# Side-chain changes in a minibinder against a DUF3244 protein

The target is a DUF3244 domain-containing protein from Bacteroidales.

Target sequence: MKKLLTIFLMIMAVAIQSFADETKTSPSTEKVGLDYKNSNQSVPTHRAPARIDLNVYYDAEAQIITVTYSGKADGDVYLYLNETLVDYDTEINTSFSLPSPTGLYRIEIITDNWTASGYLEL

Starting binder sequence: NIPPIPPPVYSINDLPEDEKKEVERKRKIRKYMKAIKKILKKLSKVGKILFVFLLILYIYEIGGEEAEMMIEMLLILLFKSLQ

A model of the two together, with the target as the first chain:
Amino acid sequence: MKKLLTIFLMIMAVAIQSFADETKTSPSTEKVGLDYKNSNQSVPTHRAPARIDLNVYYDAEAQIITVTYSGKADGDVYLYLNETLVDYDTEINTSFSLPSPTGLYRIEIITDNWTASGYLEL
Amino acid sequence: NIPPIPPPVYSINDLPEDEKKEVERKRKIRKYMKAIKKILKKLSKVGKILFVFLLILYIYEIGGEEAEMMIEMLLILLFKSLQ
């Protein structure tokens, strides 16, 4: 009971904040500055880049993060704001509207065989 | 206009044990979320709300370490489906 109430309140608070977006344009097209987590990789880093064509874009004017992937792996994508889950998609090729113009976003992509993650601080 | 930065990609089998277990749990949950998303597409708006509410009650009664995350994911899927 107590945990469910807490979860409900947190989600309601996040949803309410998402509706109160009125930030002015300080649009700058900004490349997502991804912090690399070096978990153990079994292979050196000189592999061909075309092996996994996965990219994450941030459009500051539209307040959208876009994930593009041309491979065949099945996976899903998680979007966190200050470590709170704020968006989710069951497809890797997706776009998320950002509920806040500020904060620490983390995107996490999980497939059957690999995972990728990155941070964007606004 | 934004140049892409590929995020670092990790093989799941090469992750530290704690991260590997969490990722494996999320892979299992993904299968449920895909099925739930398909069901939501077939339901009316009122049906979607009732279905997700009943799922949340069920998950809360069973509990488990992943209950909070699953509930958060369900609410997100519901909101996106209602648009």

All structures here are computed models, and the binding outcomes are predicted from them rather than measured.

## N1H/R30K

With N1H/R30K, predicted affinity is far lower than for the starting design, which remains the reference. Binder Asn1 has no steady contact, but Arg30, in helix 1, forms a salt bridge with target Asp112 and hydrogen bonds to the backbone of Asp74 and Ile110. Lysine keeps the charge but lacks arginine's broad fan of hydrogen-bond donors. That may matter, although the candidate cannot be placed reliably enough to check.

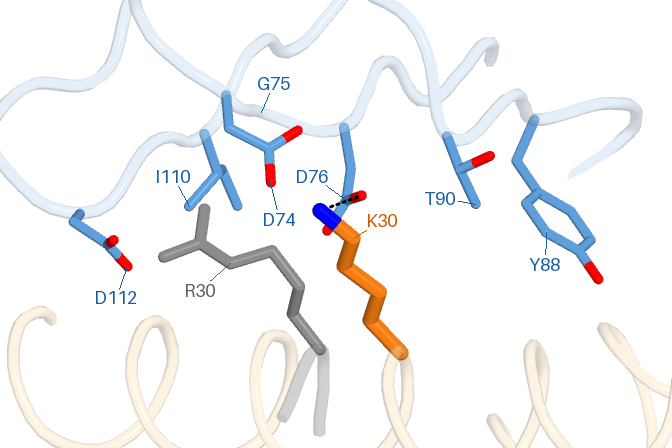
R30K near target Asp74, Ile110 and Asp112, with the old side chain gray, the new one orange and target residues blue. Throughout, dashed lines are the polar contacts of just the one model drawn; the text goes by what most predictions agree on, which may be fewer bonds.

## P6A/L77F

P6A/L77F is predicted to be strongly deleterious. In binder helix 3, Leu77 rests against target Tyr88, whereas phenylalanine only grazes it, and the binder shifts. Ala6 brushes target Leu54 and Asn55, where proline had no steady partner. A poor fit of the rigid ring against Tyr88 seems the likelier cause, but the two changes are not separated.

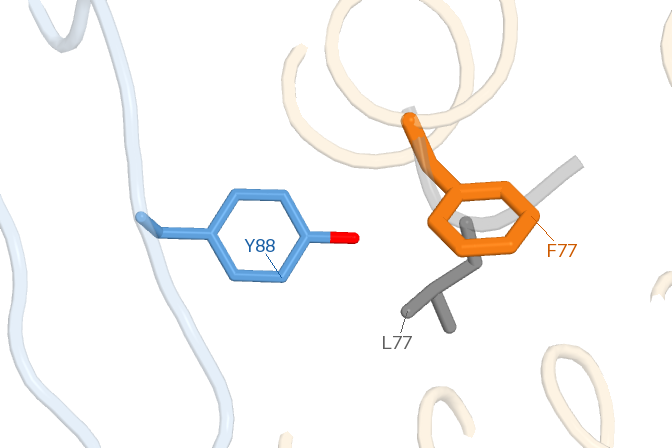
L77F beside target Tyr88.

## P16M/E19Q

The modelled interface deteriorates sharply with P16M/E19Q. Neither Pro16 nor Glu19 of the binder has a steady target contact, and the candidate has no reliable placement, so contacts do not explain the loss. Proline may help shape the approach to helix 1.

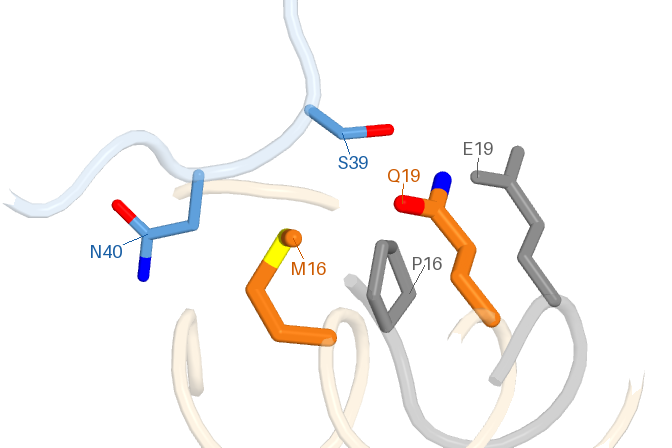
P16M/E19Q overlaid on the reference pose, near target Ser39 and Asn40.

## M73L/F79R

M73L/F79R is computed to be favorable and becomes the reference. Binder Leu73 keeps methionine's contacts with target Tyr78 and Tyr88 and adds Leu85, suggesting that a branched aliphatic side chain suits this patch of sheet. Where Phe79 had no steady partner, Arg79 lies against target Val14 and pairs with Asp87. The binder also shifts, bringing its Leu75 onto Val14. Either change could be responsible.

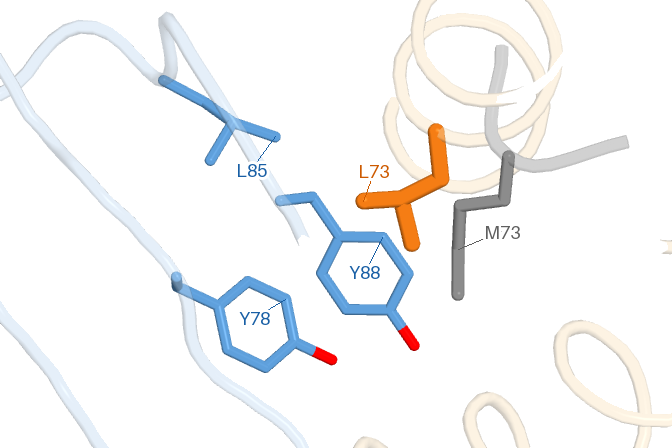
M73L among target Tyr78, Leu85 and Tyr88.

## K26D/Q83L

Predicted affinity is lower with K26D/Q83L. Binder Lys26 uses its whole length: the hydrocarbon portion lies on target Tyr78 and Ile110, while the amine bonds to Tyr80 and pairs with Glu108. Aspartate, short and of the same charge as Glu108, retains only a faint touch on Ile110. Leu83 also loosens the contact with target Ser18, and the binder moves, losing the backbone bond from its Tyr10 to target Thr115.

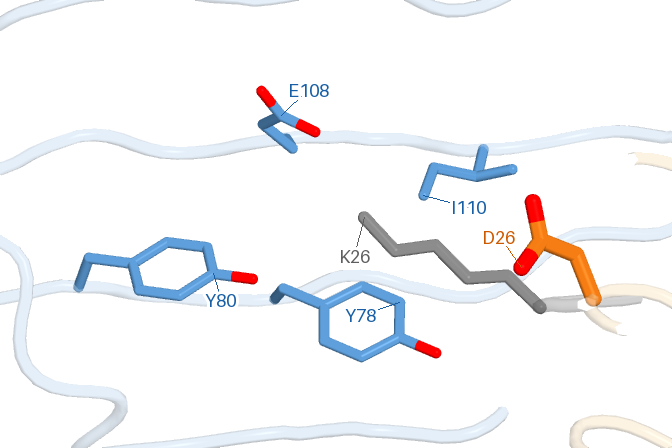
K26D with target Tyr78, Tyr80, Glu108 and Ile110.

## I5F/R27M

I5F/R27M is predicted to be neutral and is not kept. Binder Met27 leans on target Asp112 as arginine does in the reference, suggesting that a positive charge is dispensable here. Phe5 merely skims target Val56 and Tyr119, where isoleucine had no steady contact.

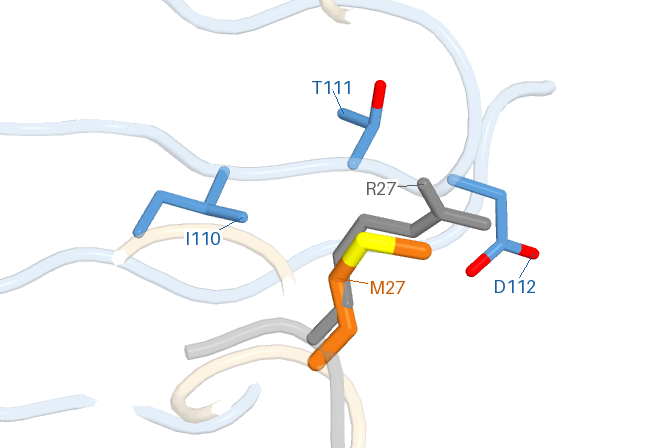
R27M beside target Ile110, Thr111 and Asp112.

## K34Y/E72Q

K34Y/E72Q leaves predicted affinity about the same, so the reference stands. Binder Tyr34 keeps lysine's contact with target Thr90 but gives up the salt bridge to Asp74, while position 72 only grazes target Leu85 either way. Binder Arg30 loses its polar contacts, and Pro8 gains a backbone bond to target Ser117, so losses and gains may cancel.

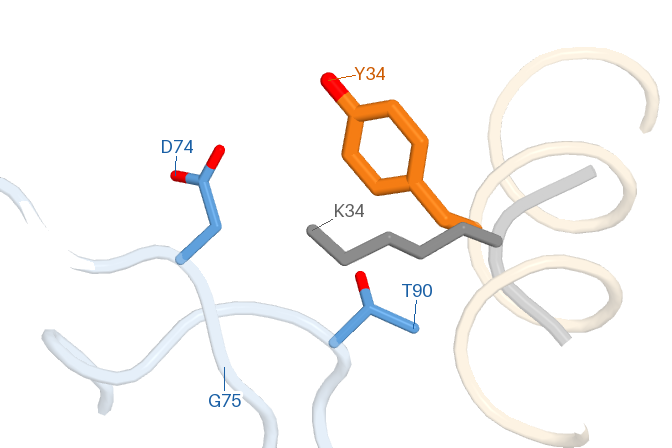
K34Y near target Asp74, Gly75 and Thr90.

## N1K/P6V

N1K/P6V is computed to be neutral and is set aside. Binder position 1 still has no steady partner, and Val6, like proline, makes only glancing contact around target Leu54. A new backbone bond from binder Ile5 to target Val56 brings no evident benefit. This tolerance points toward R30K and L77F as the damaging members of their earlier pairs.

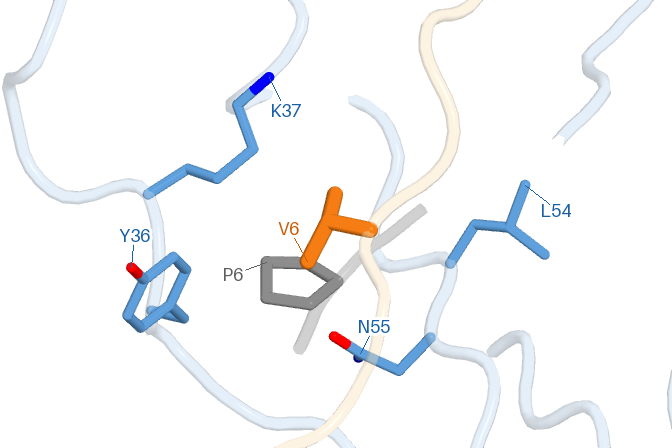
P6V with target Tyr36, Lys37, Leu54 and Asn55.

## P7A/R27Y

The modelled interface holds level with P7A/R27Y, and neither change is retained. Binder Tyr27 extends arginine's contact with target Asp112 to Ile110 and Thr111, while Ala7 stays as lightly engaged as proline. However, neighboring Arg30 loses its salt bridge and backbone bonds, possibly because the ring competes for the same target loop.

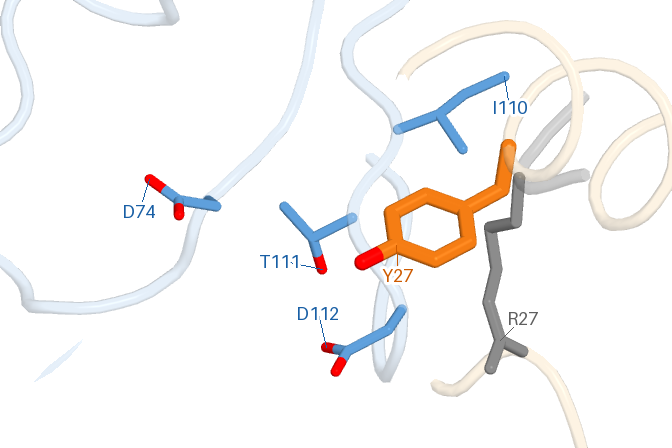
R27Y near target Asp74, Ile110, Thr111 and Asp112.

## I12V/R79T

Predicted affinity hardly moves with I12V/R79T, leaving the reference in place. Binder Val12 preserves isoleucine's backbone bond to target Asn113 and its packing against Asn113 and Trp114. Thr79 loses the salt bridge to target Asp87 and most contact with Val14 as the binder shifts. That bridge therefore looks optional, hinting that Leu73 mattered in the earlier gain.

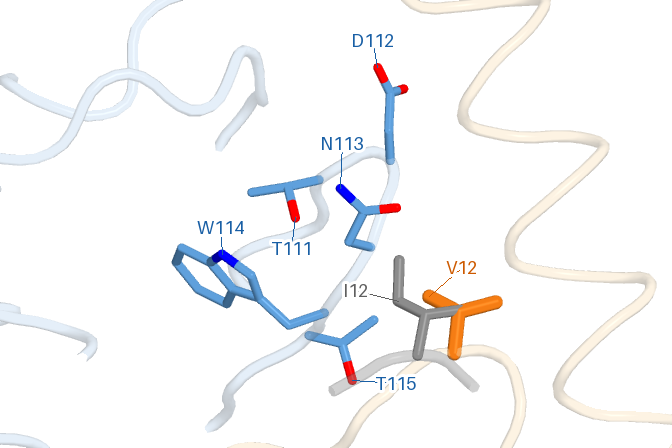
I12V alongside target Asn113, Trp114 and Thr115.

## P8G/L54K

With P8G/L54K the modelled interface improves, and both changes are carried forward. Binder Pro8 rested on target Tyr36, whereas Gly8 makes a backbone hydrogen bond with target Ser117. Glycine's flexibility may help the loop settle along that strand. Position 54 has no steady contact before or after, though an indirect contribution is possible: the binder shifts, and its Ile49 meets target Ala15.

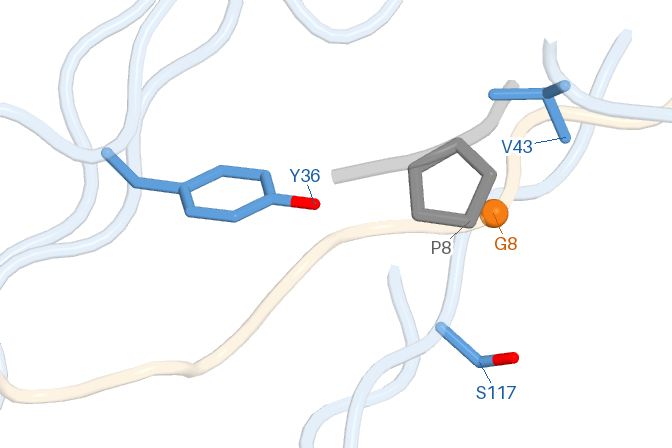
P8G with target Tyr36, Val43 and Ser117.

## K26A/F53R

K26A/F53R is computed to be unfavorable. Binder Ala26 cannot reach target Tyr80 or Glu108 and scarcely meets Tyr78 and Ile110, echoing the aspartate result. In helix 2, Phe53 sat against target Phe8 and Ile11, but arginine finds no steady hold on that nonpolar helix. Both losses plausibly contribute.

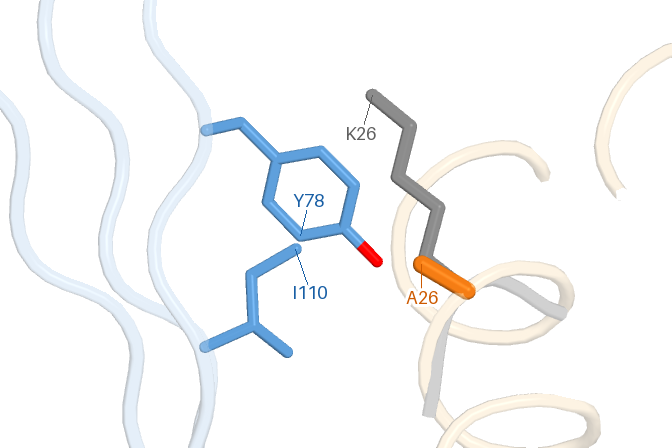
K26A near target Tyr78 and Ile110, with the reference binder overlaid on the candidate's pose.

## I2T/F53W

I2T/F53W is predicted to be neutral and is not adopted. Binder Trp53 covers target Phe8 and Ile11 just as phenylalanine does, and position 2 remains unengaged. Taken with the arginine candidate, this suggests that the site prefers a hydrophobic ring but gains nothing from a larger one.

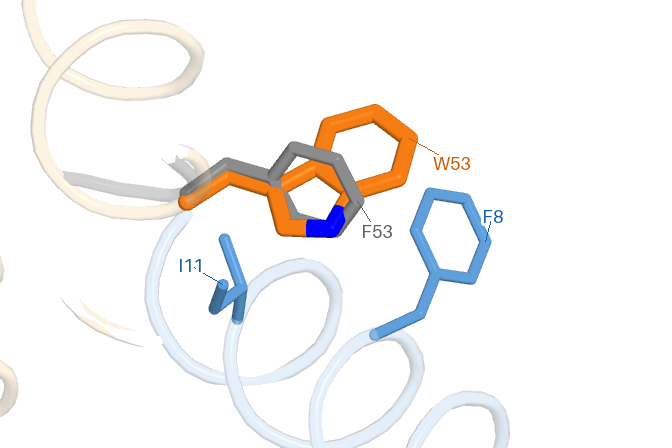
F53W beside target Phe8 and Ile11.

## D14E/I76F

The modelled interface deteriorates with D14E/I76F. Binder Asp14 hydrogen bonds to the backbone of target Arg47, a contact the longer glutamate loses. Phe76 keeps isoleucine's contacts with target Leu85, Asp87 and Tyr88 and adds Val86, but binder Leu73 comes off Leu85. The ring may disturb neighboring packing even while touching more of the target itself.

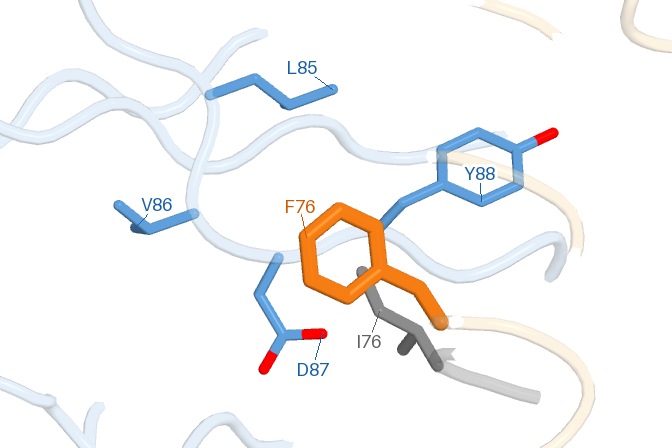
I76F over target Leu85, Val86, Asp87 and Tyr88.

## E19V/R27K

Predicted affinity is higher with E19V/R27K, making this candidate the reference. Binder Lys27 retains arginine's packing and hydrogen bond to the backbone at target Asp112, but releases Ile110 and Thr111. Val19, like glutamate, has no steady contact. Meanwhile, binder Ile5 settles on target Glu108 and Ile110, and Pro4 on target Arg106. The gain may come from this loop rearrangement, and cannot be assigned to either change alone.

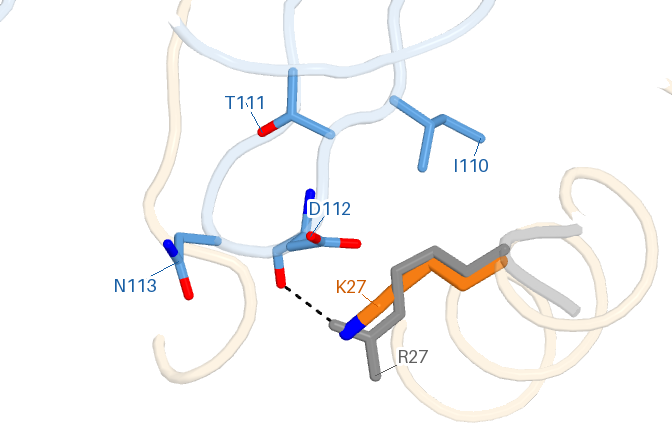
R27K with target Ile110, Thr111, Asp112 and Asn113.

## R30H/I76Y

R30H/I76Y is predicted to be deleterious. Binder His30 hydrogen bonds to target Asp74 and Asp76, but, shorter and mostly uncharged, it loses arginine's salt bridge to Asp112 and bond to the Ile110 backbone. Tyr76 adds contact with target Val86 and a bond to the Leu85 backbone. Both positions have now featured twice in unfavorable candidates, consistent with a preference for arginine at 30 and against rings at 76.

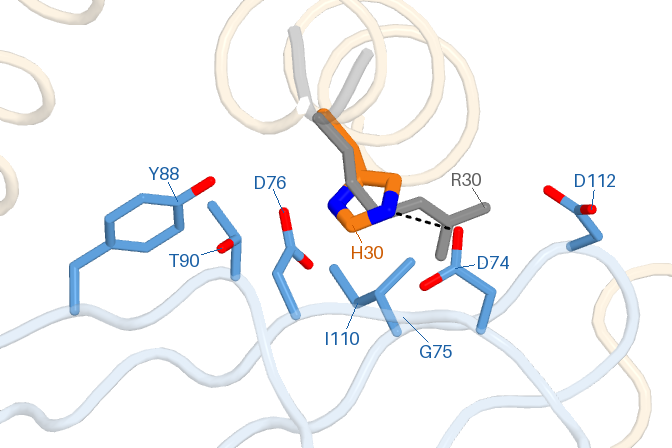
R30H among target Asp74, Asp76, Thr90, Ile110 and Asp112.

## K45E/I76V

K45E/I76V makes little difference to predicted affinity, so the reference stays. Binder position 45 lies against target Phe19 with either charge, suggesting that the side chain's hydrocarbon portion makes the contact. Val76 lets go of target Leu85 but keeps Asp87 and Tyr88. A smaller branched residue appears easier to accommodate here than an aromatic one.

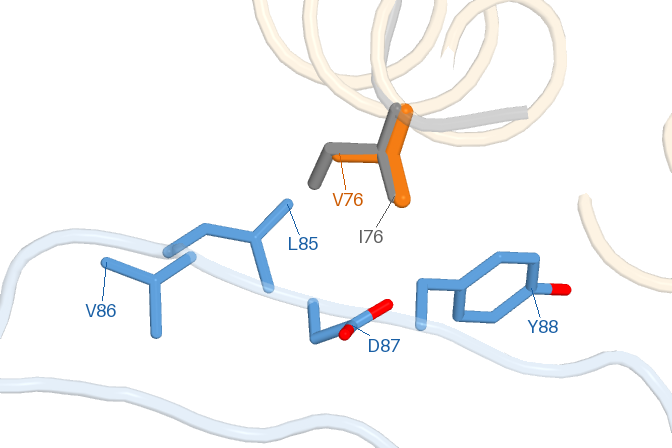
I76V near target Leu85, Val86, Asp87 and Tyr88.

## I5L/F51Y

I5L/F51Y is computed to be neutral and is not carried forward. Binder Leu5 trades isoleucine's contacts with target Glu108, Ile110, Thr115 and Ser117 for a backbone hydrogen bond to Tyr119, while position 51 remains without a partner. The N-terminal loop seems to have several comparable ways to lie on the target.

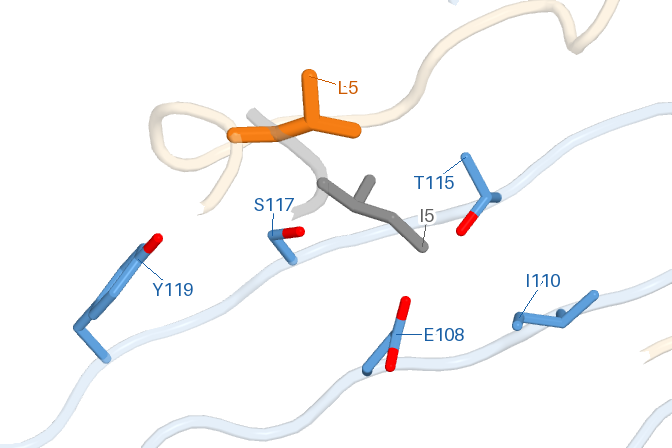
I5L with target Glu108, Ile110, Thr115, Ser117 and Tyr119.

## What the predictions favor

The best design carries P8G/E19V/R27K/L54K/M73L/F79R. Its predicted affinity is far higher than that of the starting design, and its interface is modelled with confidence.

Final binder sequence: NIPPIPPGVYSINDLPEDVKKEVERKKKIRKYMKAIKKILKKLSKVGKILFVFKLILYIYEIGGEEAEMMIELLLILLRKSLQ

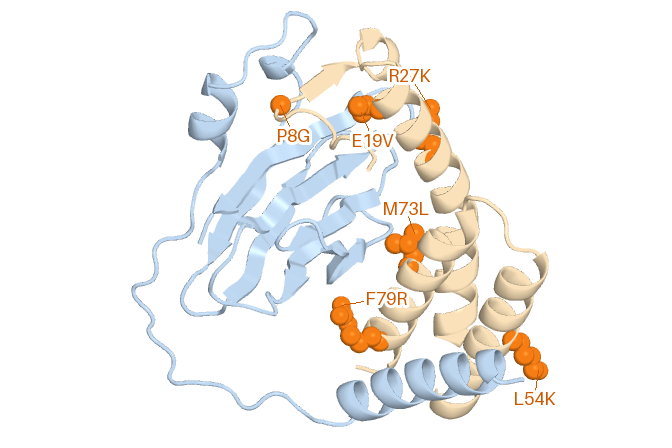
The final complex, with the target pale blue, the binder pale orange and side chains that differ from the start as orange spheres.

In binder helix 1, the predictions favor long, positively charged side chains facing the target's acidic residues: Lys26 against Glu108 and the nearby tyrosines, and Arg30 against Asp112 and the Ile110 backbone. Binder positions 27 and 34 tolerate losing their charge.

In helix 3, they favor aliphatic residues around target Tyr88, with leucine at binder positions 73 and 77 and isoleucine or valine at 76. Helix 2 presents a hydrophobic face to the target's N-terminal helix, with phenylalanine or tryptophan at binder position 53. Binder Gly8, Tyr10 and Ile12 add backbone pairing with target Ser117, Thr115 and Asn113, respectively.

The predictions disfavor shortening binder Lys26, replacing Arg30, putting arginine at 53 or placing aromatic rings at 76 or 77, and they suggest caution with Asp14 and Pro16. Because every candidate combines two changes, these single-position preferences remain inferences.